# Editing a helical minibinder against GrlR

A tyrosine lies exposed on a sheet of GrlR, a negative regulator from Enterobacterales, offering its broad ring among small polar and charged side chains. An 82-residue minibinder lays its first two helices across this sheet. All structures here are computed models, and every binding outcome is a prediction drawn from them, not a measurement.

Target sequence: MKDGIYRVTFDSNQNDYGFGIVTVRNGSINGGDHTCYYQGVFVGDKVDLRVVTYNKNNTSVFGDLDKFNLDLSFREMPGGAVFDGCVSGRSDLKLKGSMHFLDDAV

Starting binder: QKIFENFLDFMFFVEQILEEAGDRELAREFFRLFFKLFDEYPDEDSEELAKKFAKEFYELLKDKESDSIEEILKILEEYINQ

Folding the sequences together gives this model.
């Protein structure tokens, strides 16, 4: 994954749709949105992404889950990447998304 | 001249227009159509996939009456013809 700042867009099979900002640097991916922050490390094209709700006025795309991990697979393409996966241990909770490169990381 | 260098740049541009117009459900439908086509044509070239997407999304929108939708339709037509 190229180092940089990315806009992420994601949709869940729980009828919710969201977007956020992430930074990719040295094989790490970190970021957040108005509800949650995310942390992970690439192992090949996969990430075990930790997601934590920090804003008590909002809910995550999976409703009542305040803290969870996502098992994500990434596919690089011109302009960024697409990704898909599920909540760890809950394959019925699925998510798809895209990452669009915005700018270099400093 | 070429408006977008790649399919993700095109997606991002349309998403921004739809979000600025406040049509969150249409933005979500746009996003879901992208993945539907990406799943149906996994080996398709990115430029050809973008043309398929633009044609299908244009057909979904052409019967709607809105100034912001007409702007999107114009952008889709320009993308298709490049």
């Amino acid at each position: 994954m190229k180092d940089g700042i990315y806009r992420v867009t994601f949709d869940s099979n729980q009828n919710d749709y969201g977007f956020g900002i992430v930074t990719v640097r040295n094989g790490s991916i970190n970021g957040g949105d108005h509800t949650c922050y995310y942390q992970g490390v690439f192992v090949g094209d996969k990430v075990d992404l930790r997601v934590v709700t920090y804003n008590k006025n909002n809910t995550s795309v999976f409703g009542d889950l305040d803290k969870f991990n996502l098992d994500l697979s990434f596919r690089e393409m011109p302009g960024g990447a697409v990704f898909d996966g599920c909540v760890s241990g809950r394959s019925d909770l699925k998510l798809k998304g895209s990452m669009h490169f915005l700018d270099d990381a400093v | 001249q070429k408006i977008f260098e790649n399919f993700l740049d095109f997606m991002f541009f349309v998403e921004q227009i739809l979000e600025e117009a406040g049509d969150r459900e249409l933005a979500r439908e746009f996003f879901r159509l992208f993945f539907k086509l990406f799943d149906e044509y996994p080996d398709e070239d990115s430029e050809e996939l973008a043309k398929k997407f633009a044609k299908e999304f244009y057909e979904l929108l052409k019967d709607k009456e809105s100034d912001s939708i007409e702007e999107i339709l114009k952008i889709l037509e320009e993308y298709i013809n490049q």

Each candidate is compared with the parent sequence, the best design up to that point. Edits always refer to the binder.

## F31I

With F31I in helix 2, the candidate is predicted to bind far more tightly. The phenylalanine spreads over target T9, F10, D11, Y17, K96 and G97, whereas isoleucine sits against target T9, Y17 and F19. Binder M11 and E15 gain contacts, although binder F34, F35 and F38 each give one up. The compact, branched side chain may let helix 1 settle closer to the sheet. F31I is carried forward.

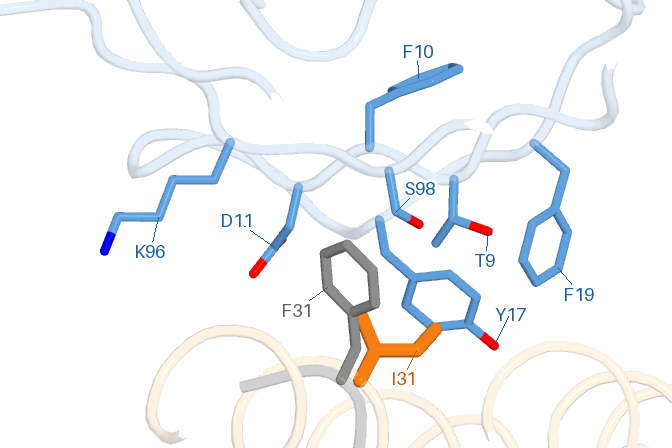
F31I beside target T9, Y17 and F19, with the old side chain gray, the new one orange and target residues blue. Throughout, dashed lines are the polar contacts of just the one model drawn; a bond that most other predictions lack is treated as absent in the text.

## A27M, F38I and Y79E

Together, A27M, F38I and Y79E leave predicted binding about the same. Methionine keeps the alanine's contact with target Y17 and extends to target F19. Isoleucine still meets target M77 and V82, but the backbone hydrogen bond with target R75 is lost. Binder position 79, in helix 4, stays off the interface. Gains and losses may cancel, and the parent sequence stands.

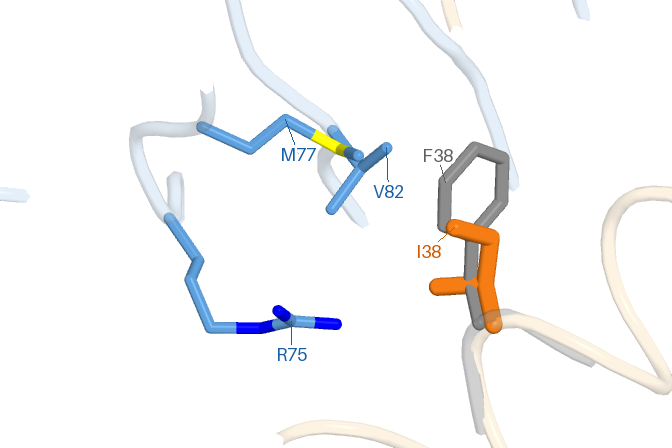
F38I with target R75, M77 and V82.

## F34K and F35L

The candidate carrying F34K and F35L is expected to be a weaker binder. Lysine gives a previously unengaged helix 2 position a hydrogen bond to target S98. Leucine retains target K96 and G97 but lacks the ring's reach to target T9, D11 and S98, a loss that plausibly outweighs the new bond.

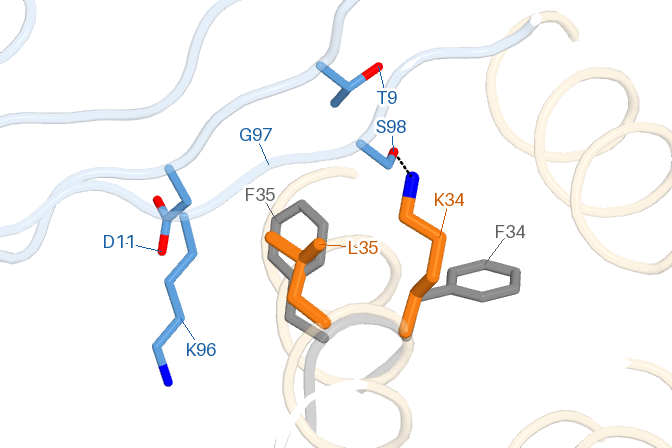
F34K and F35L near target T9, D11, K96, G97 and S98.

## D9T, M11H and P42Q

The combination of D9T, M11H and P42Q is computed to be strongly unfavorable. Threonine preserves a hydrogen bond to target H100, and the loop glutamine maintains one to target R75. Histidine, however, only grazes target S98, where methionine rests against both target T9 and S98. Losing that flexible, nonpolar contact is a possible cause, though the edits are not separated.

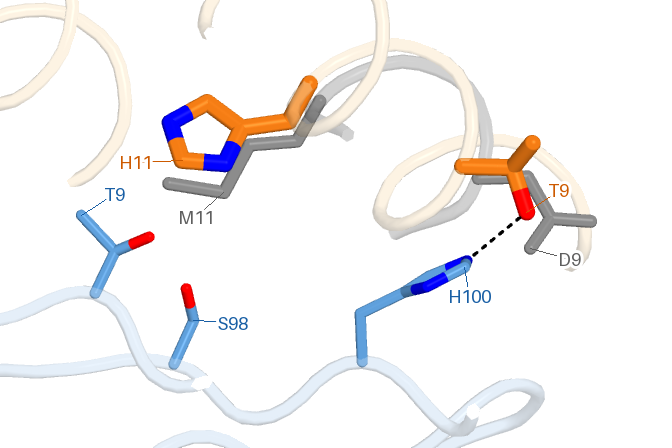
M11H and D9T with target T9, S98 and H100.

## F35L

On its own, F35L is far inferior by the score. The position again loses target T9, D11 and S98, and binder M11 and E15 lose contacts too. In this parent sequence, the ring seems to bridge strands that leucine cannot span. The milder loss when F34K accompanies it suggests that the lysine partly compensates.

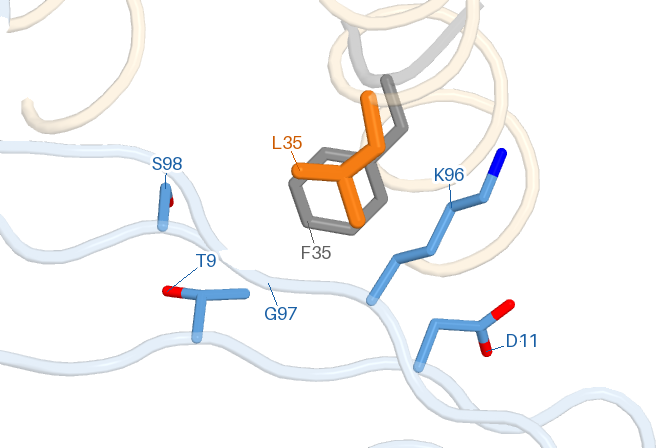
F35L against target T9, D11, K96, G97 and S98.

## F12M, Q16G and F35A

F12M, Q16G and F35A yield a candidate predicted to bind much more weakly. The model cannot place it reliably, so its contacts are unknown. In the parent sequence, binder F12 lies against target R7, H100 and L102, binder Q16 skims target R7, and binder F35 covers the middle of the sheet. Removing both rings probably sacrifices buried surface, and glycine may also loosen helix 1.

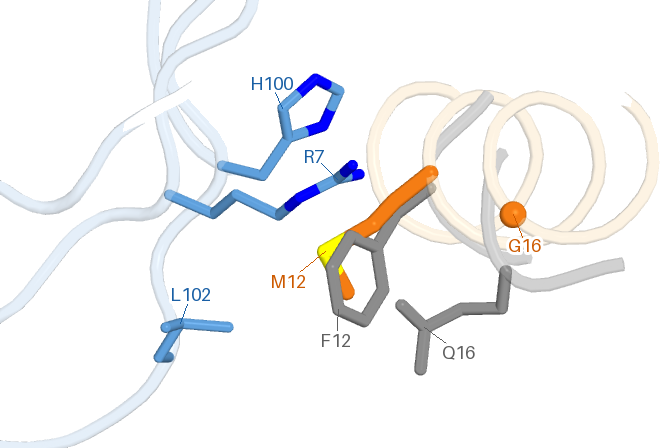
F12M and Q16G near target R7, H100 and L102.

## A27M, F35L and I75V

Combining A27M, F35L and I75V gives what is expected to be a stronger binder. Methionine spans target Y17 and F19, aromatic surfaces that suit its pliable, sulfur-bearing side chain. Leucine again touches only target K96 and G97, and binder position 75 has no lasting target contact. Elsewhere, binder E15 gains a salt bridge to target R7, binder I31 reaches target D11, and binder F34 meets target S98.

A27M has already appeared in a neutral candidate, and F35L alone is costly, so the benefit appears to depend on the combination. The contacts do not fully explain it. All three edits are carried forward.

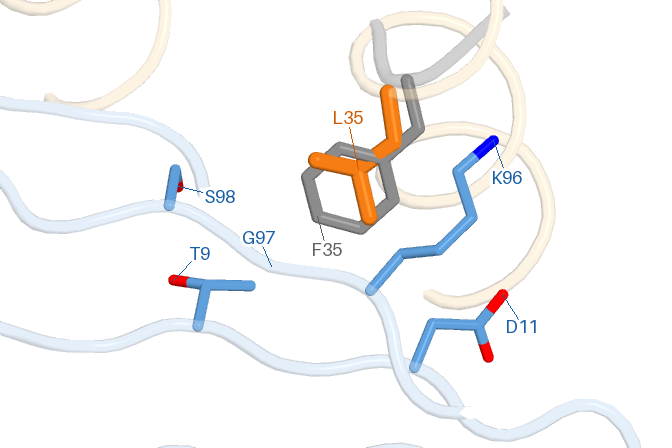
F35L with target T9, D11, K96, G97 and S98.

## L8S, E19N and F38M

L8S, E19N and F38M are together computed to be highly unfavorable. Serine hydrogen-bonds to target H100 but keeps only G79 of the target loop patch that leucine covers, M77, G79 and G80. Asparagine forfeits the glutamate's salt bridge to target R7. Since methionine reproduces the contacts of binder F38, the two helix 1 edits are the likelier causes.

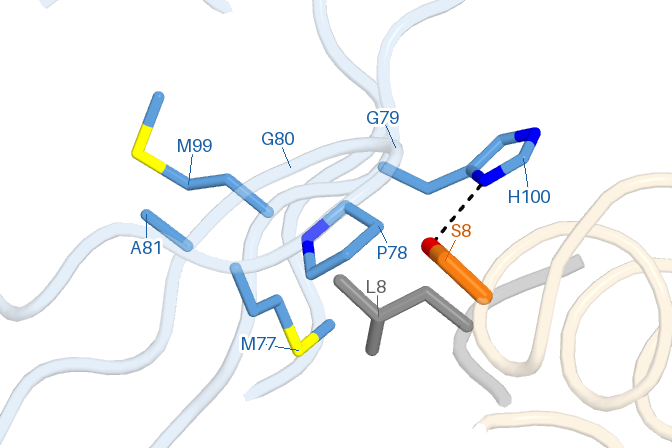
L8S between the target's M77 to A81 segment and H100.

## I31G

The single edit I31G is predicted to weaken binding greatly. Isoleucine fills the space among target T9, D11, Y17 and F19, while the glycine candidate has no dependable modeled placement. Glycine probably leaves a cavity and destabilizes the helix. Taken with the phenylalanine result, this suggests a preference for intermediate bulk.

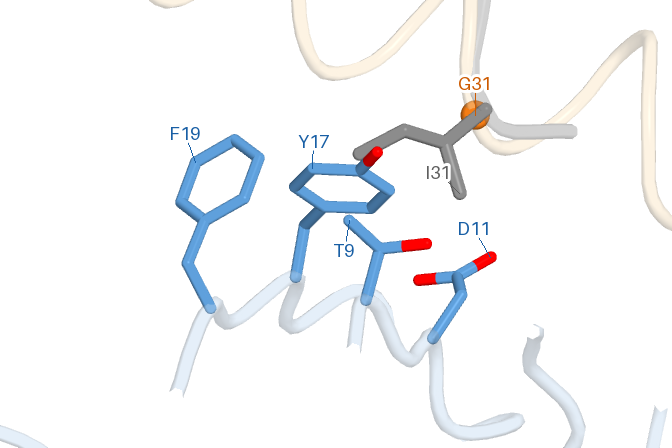
I31G amid target T9, D11, Y17 and F19.

## N6H, E15L and F34K

By the score, the candidate with N6H, E15L and F34K is far inferior. Histidine stays against target P78, and lysine again hydrogen-bonds to target S98. Leucine touches target R7 and F19 but cannot supply the glutamate's salt bridge to target R7 or its hydrogen bond to target T9. That missing polar anchor is the most plausible explanation, although E15L is not tested alone.

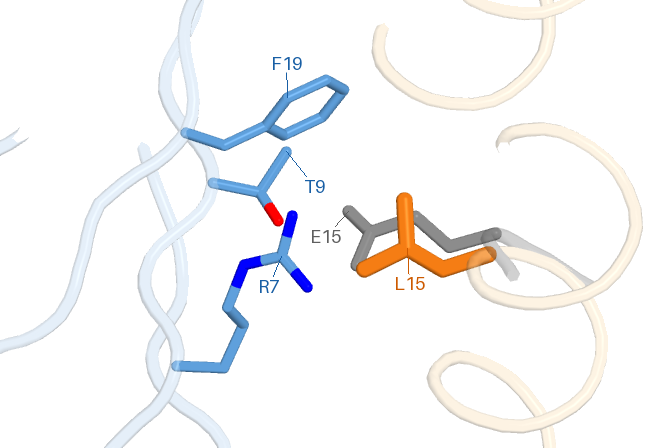
E15L facing target R7, T9 and F19.

## L8N, E19W and R24D

A much weaker binder is expected from L8N, E19W and R24D. No trustworthy arrangement of the complex emerges, leaving only the old contacts as a guide. Asparagine puts a polar group where leucine meets target M77, and tryptophan removes a charge partner of target R7. Aspartate, replacing an arginine that brushes target D16 and Y17, could be repelled by the nearby acid.

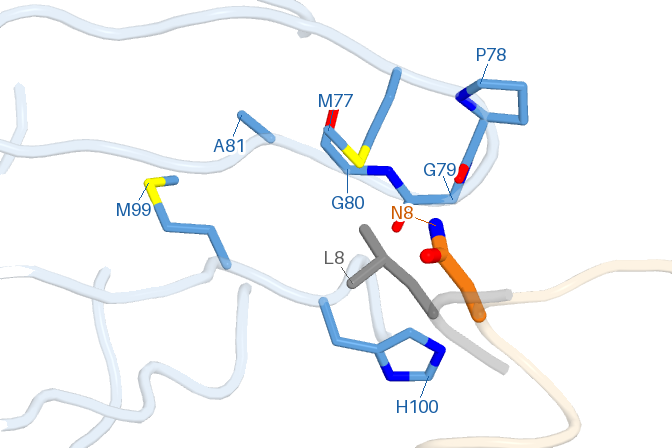
L8N, laid onto the parent sequence's pose, near target M77, G79, G80 and H100.

## F12L, R32A and L35H

With F12L, R32A and L35H, predicted binding falls sharply. The new leucine keeps target R7 and H100 but falls short of target L102. Alanine gives up a marginal contact with target D11. Histidine still meets target K96 and G97, perhaps paying to bury a polar ring, and binder F38 loses its backbone hydrogen bond with target R75. No one edit can be singled out.

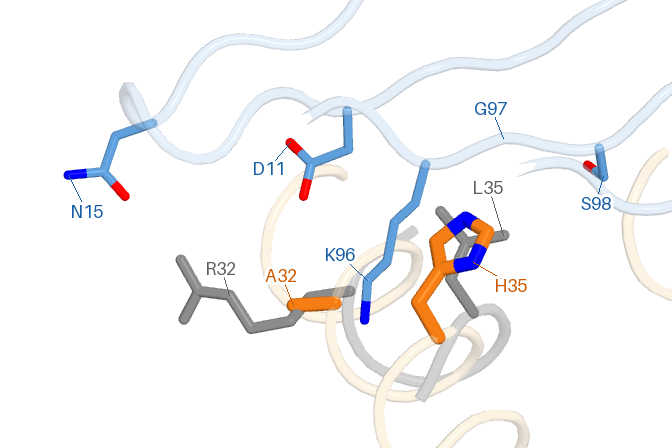
L35H and R32A with target D11, N15, K96 and G97.

## R28H and F34K

The pair R28H and F34K is computed to be favorable. Where arginine leans only on target Y17, histidine nestles against target N15, D16 and Y17 and hydrogen-bonds to target D11. Lysine replaces a ring's contact with target S98 by a hydrogen bond, and binder R32 gains one to target N15. Both new side chains seem suited to these polar parts of the sheet, though their shares of the gain are unknown. Both edits join the parent sequence.

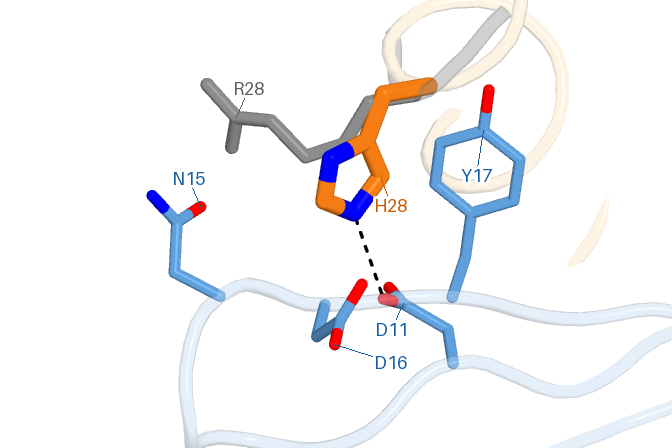
R28H beside target D11, N15, D16 and Y17.

## N6S, H28R and F38I

N6S, H28R and F38I come out roughly level by the score. Serine and isoleucine preserve the contacts at their positions. Arginine loses target D11 and D16 but stays on target Y17 and hydrogen-bonds to the backbone of target N15. Histidine therefore appears replaceable in this setting, which cautions against crediting it alone for the preceding gain. The edits are not kept.

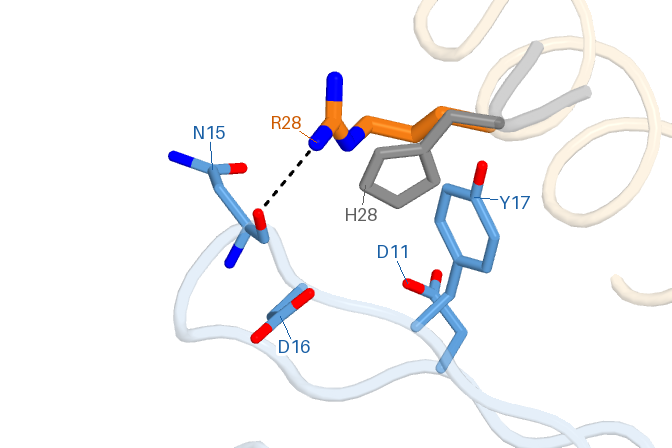
H28R with target D11, N15, D16 and Y17.

## N6S and S46D

Little change in binding is predicted for N6S and S46D. Serine touches target P78 as asparagine does, and the aspartate in helix 3 firms up a glancing contact with the same proline. This edge of the interface seems tolerant of small polar substitutions. The parent sequence is retained.

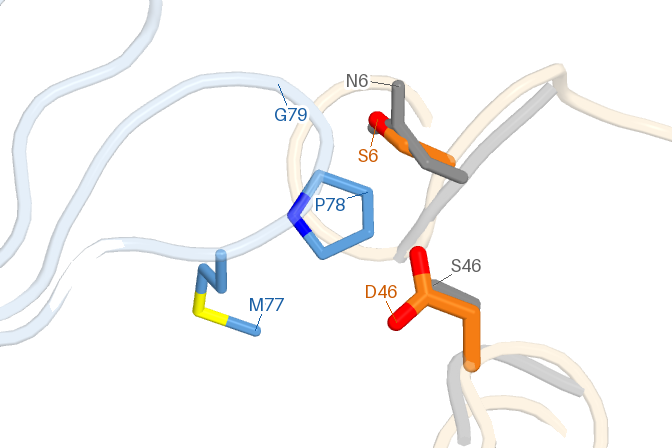
N6S and S46D around target M77, P78 and G79.

## L8W and F12Q

The candidate bearing L8W and F12Q is predicted to bind far more weakly. Tryptophan contacts target M77 and H100 but leaves target G79 and G80. Glutamine loses target R7 and only skims target H100 and L102. Binder D9 and E19 also lose their polar links, despite added contacts from helix 2. An oversized ring by the loop and a missing ring on the sheet may together unseat helix 1.

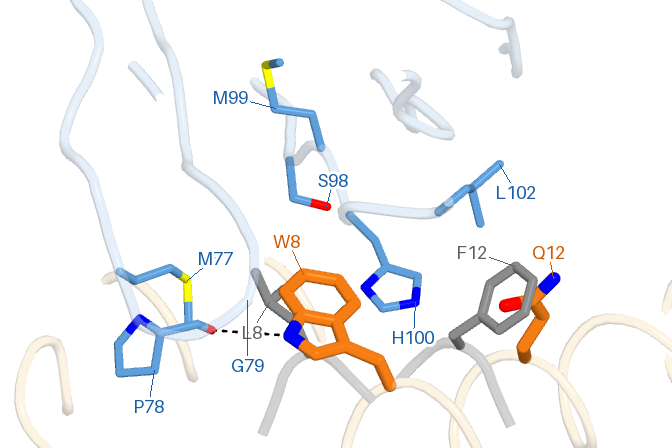
L8W and F12Q near target M77, G79, H100 and L102.

## The resulting design: A27M, R28H, F31I, F34K, F35L and I75V

The best design overall is the candidate that adds R28H and F34K. It is expected to be a far stronger binder than the starting design, and its interface is modeled with confidence.

Final binder: QKIFENFLDFMFFVEQILEEAGDRELMHEFIRLKLKLFDEYPDEDSEELAKKFAKEFYELLKDKESDSIEEILKVLEEYINQ

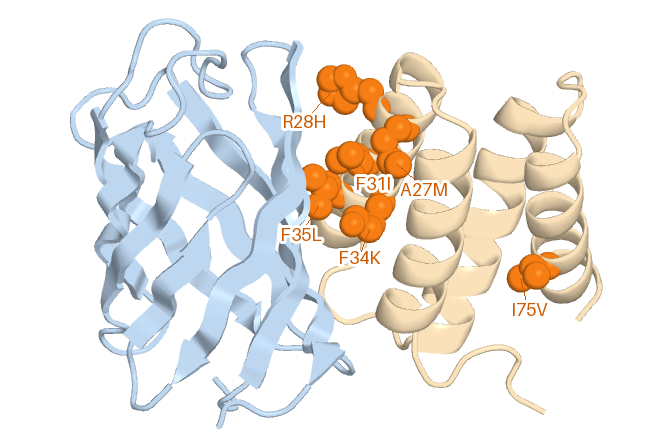
The whole final complex, with the target pale blue, the binder pale orange and side chains that differ from the start as orange spheres.

## What GrlR wants from a binder

On helix 2, the predictions most clearly favor a medium-sized hydrophobe at binder position 31, against target T9, Y17 and F19: isoleucine far outperforms both phenylalanine and glycine. Support for binder M27 on the same aromatic patch, and for binder K34 bonding to target S98, comes from combined edits. Binder position 28 appears to accept histidine or arginine, and position 38 phenylalanine or isoleucine over target M77 and V82. Binder position 35 seems to need a sizable hydrophobe, with leucine succeeding only alongside A27M and I75V.

On helix 1, the predictions favor keeping binder L8 against the target's M77 to G80 loop, binder F12 over target R7, H100 and L102, and binder E15 and E19 paired with target R7. Every candidate that alters these residues fares much worse, though always with several edits at once. The modeled results argue against removing those acids, making the hydrophobic anchors polar, or placing glycine at the center of the interface.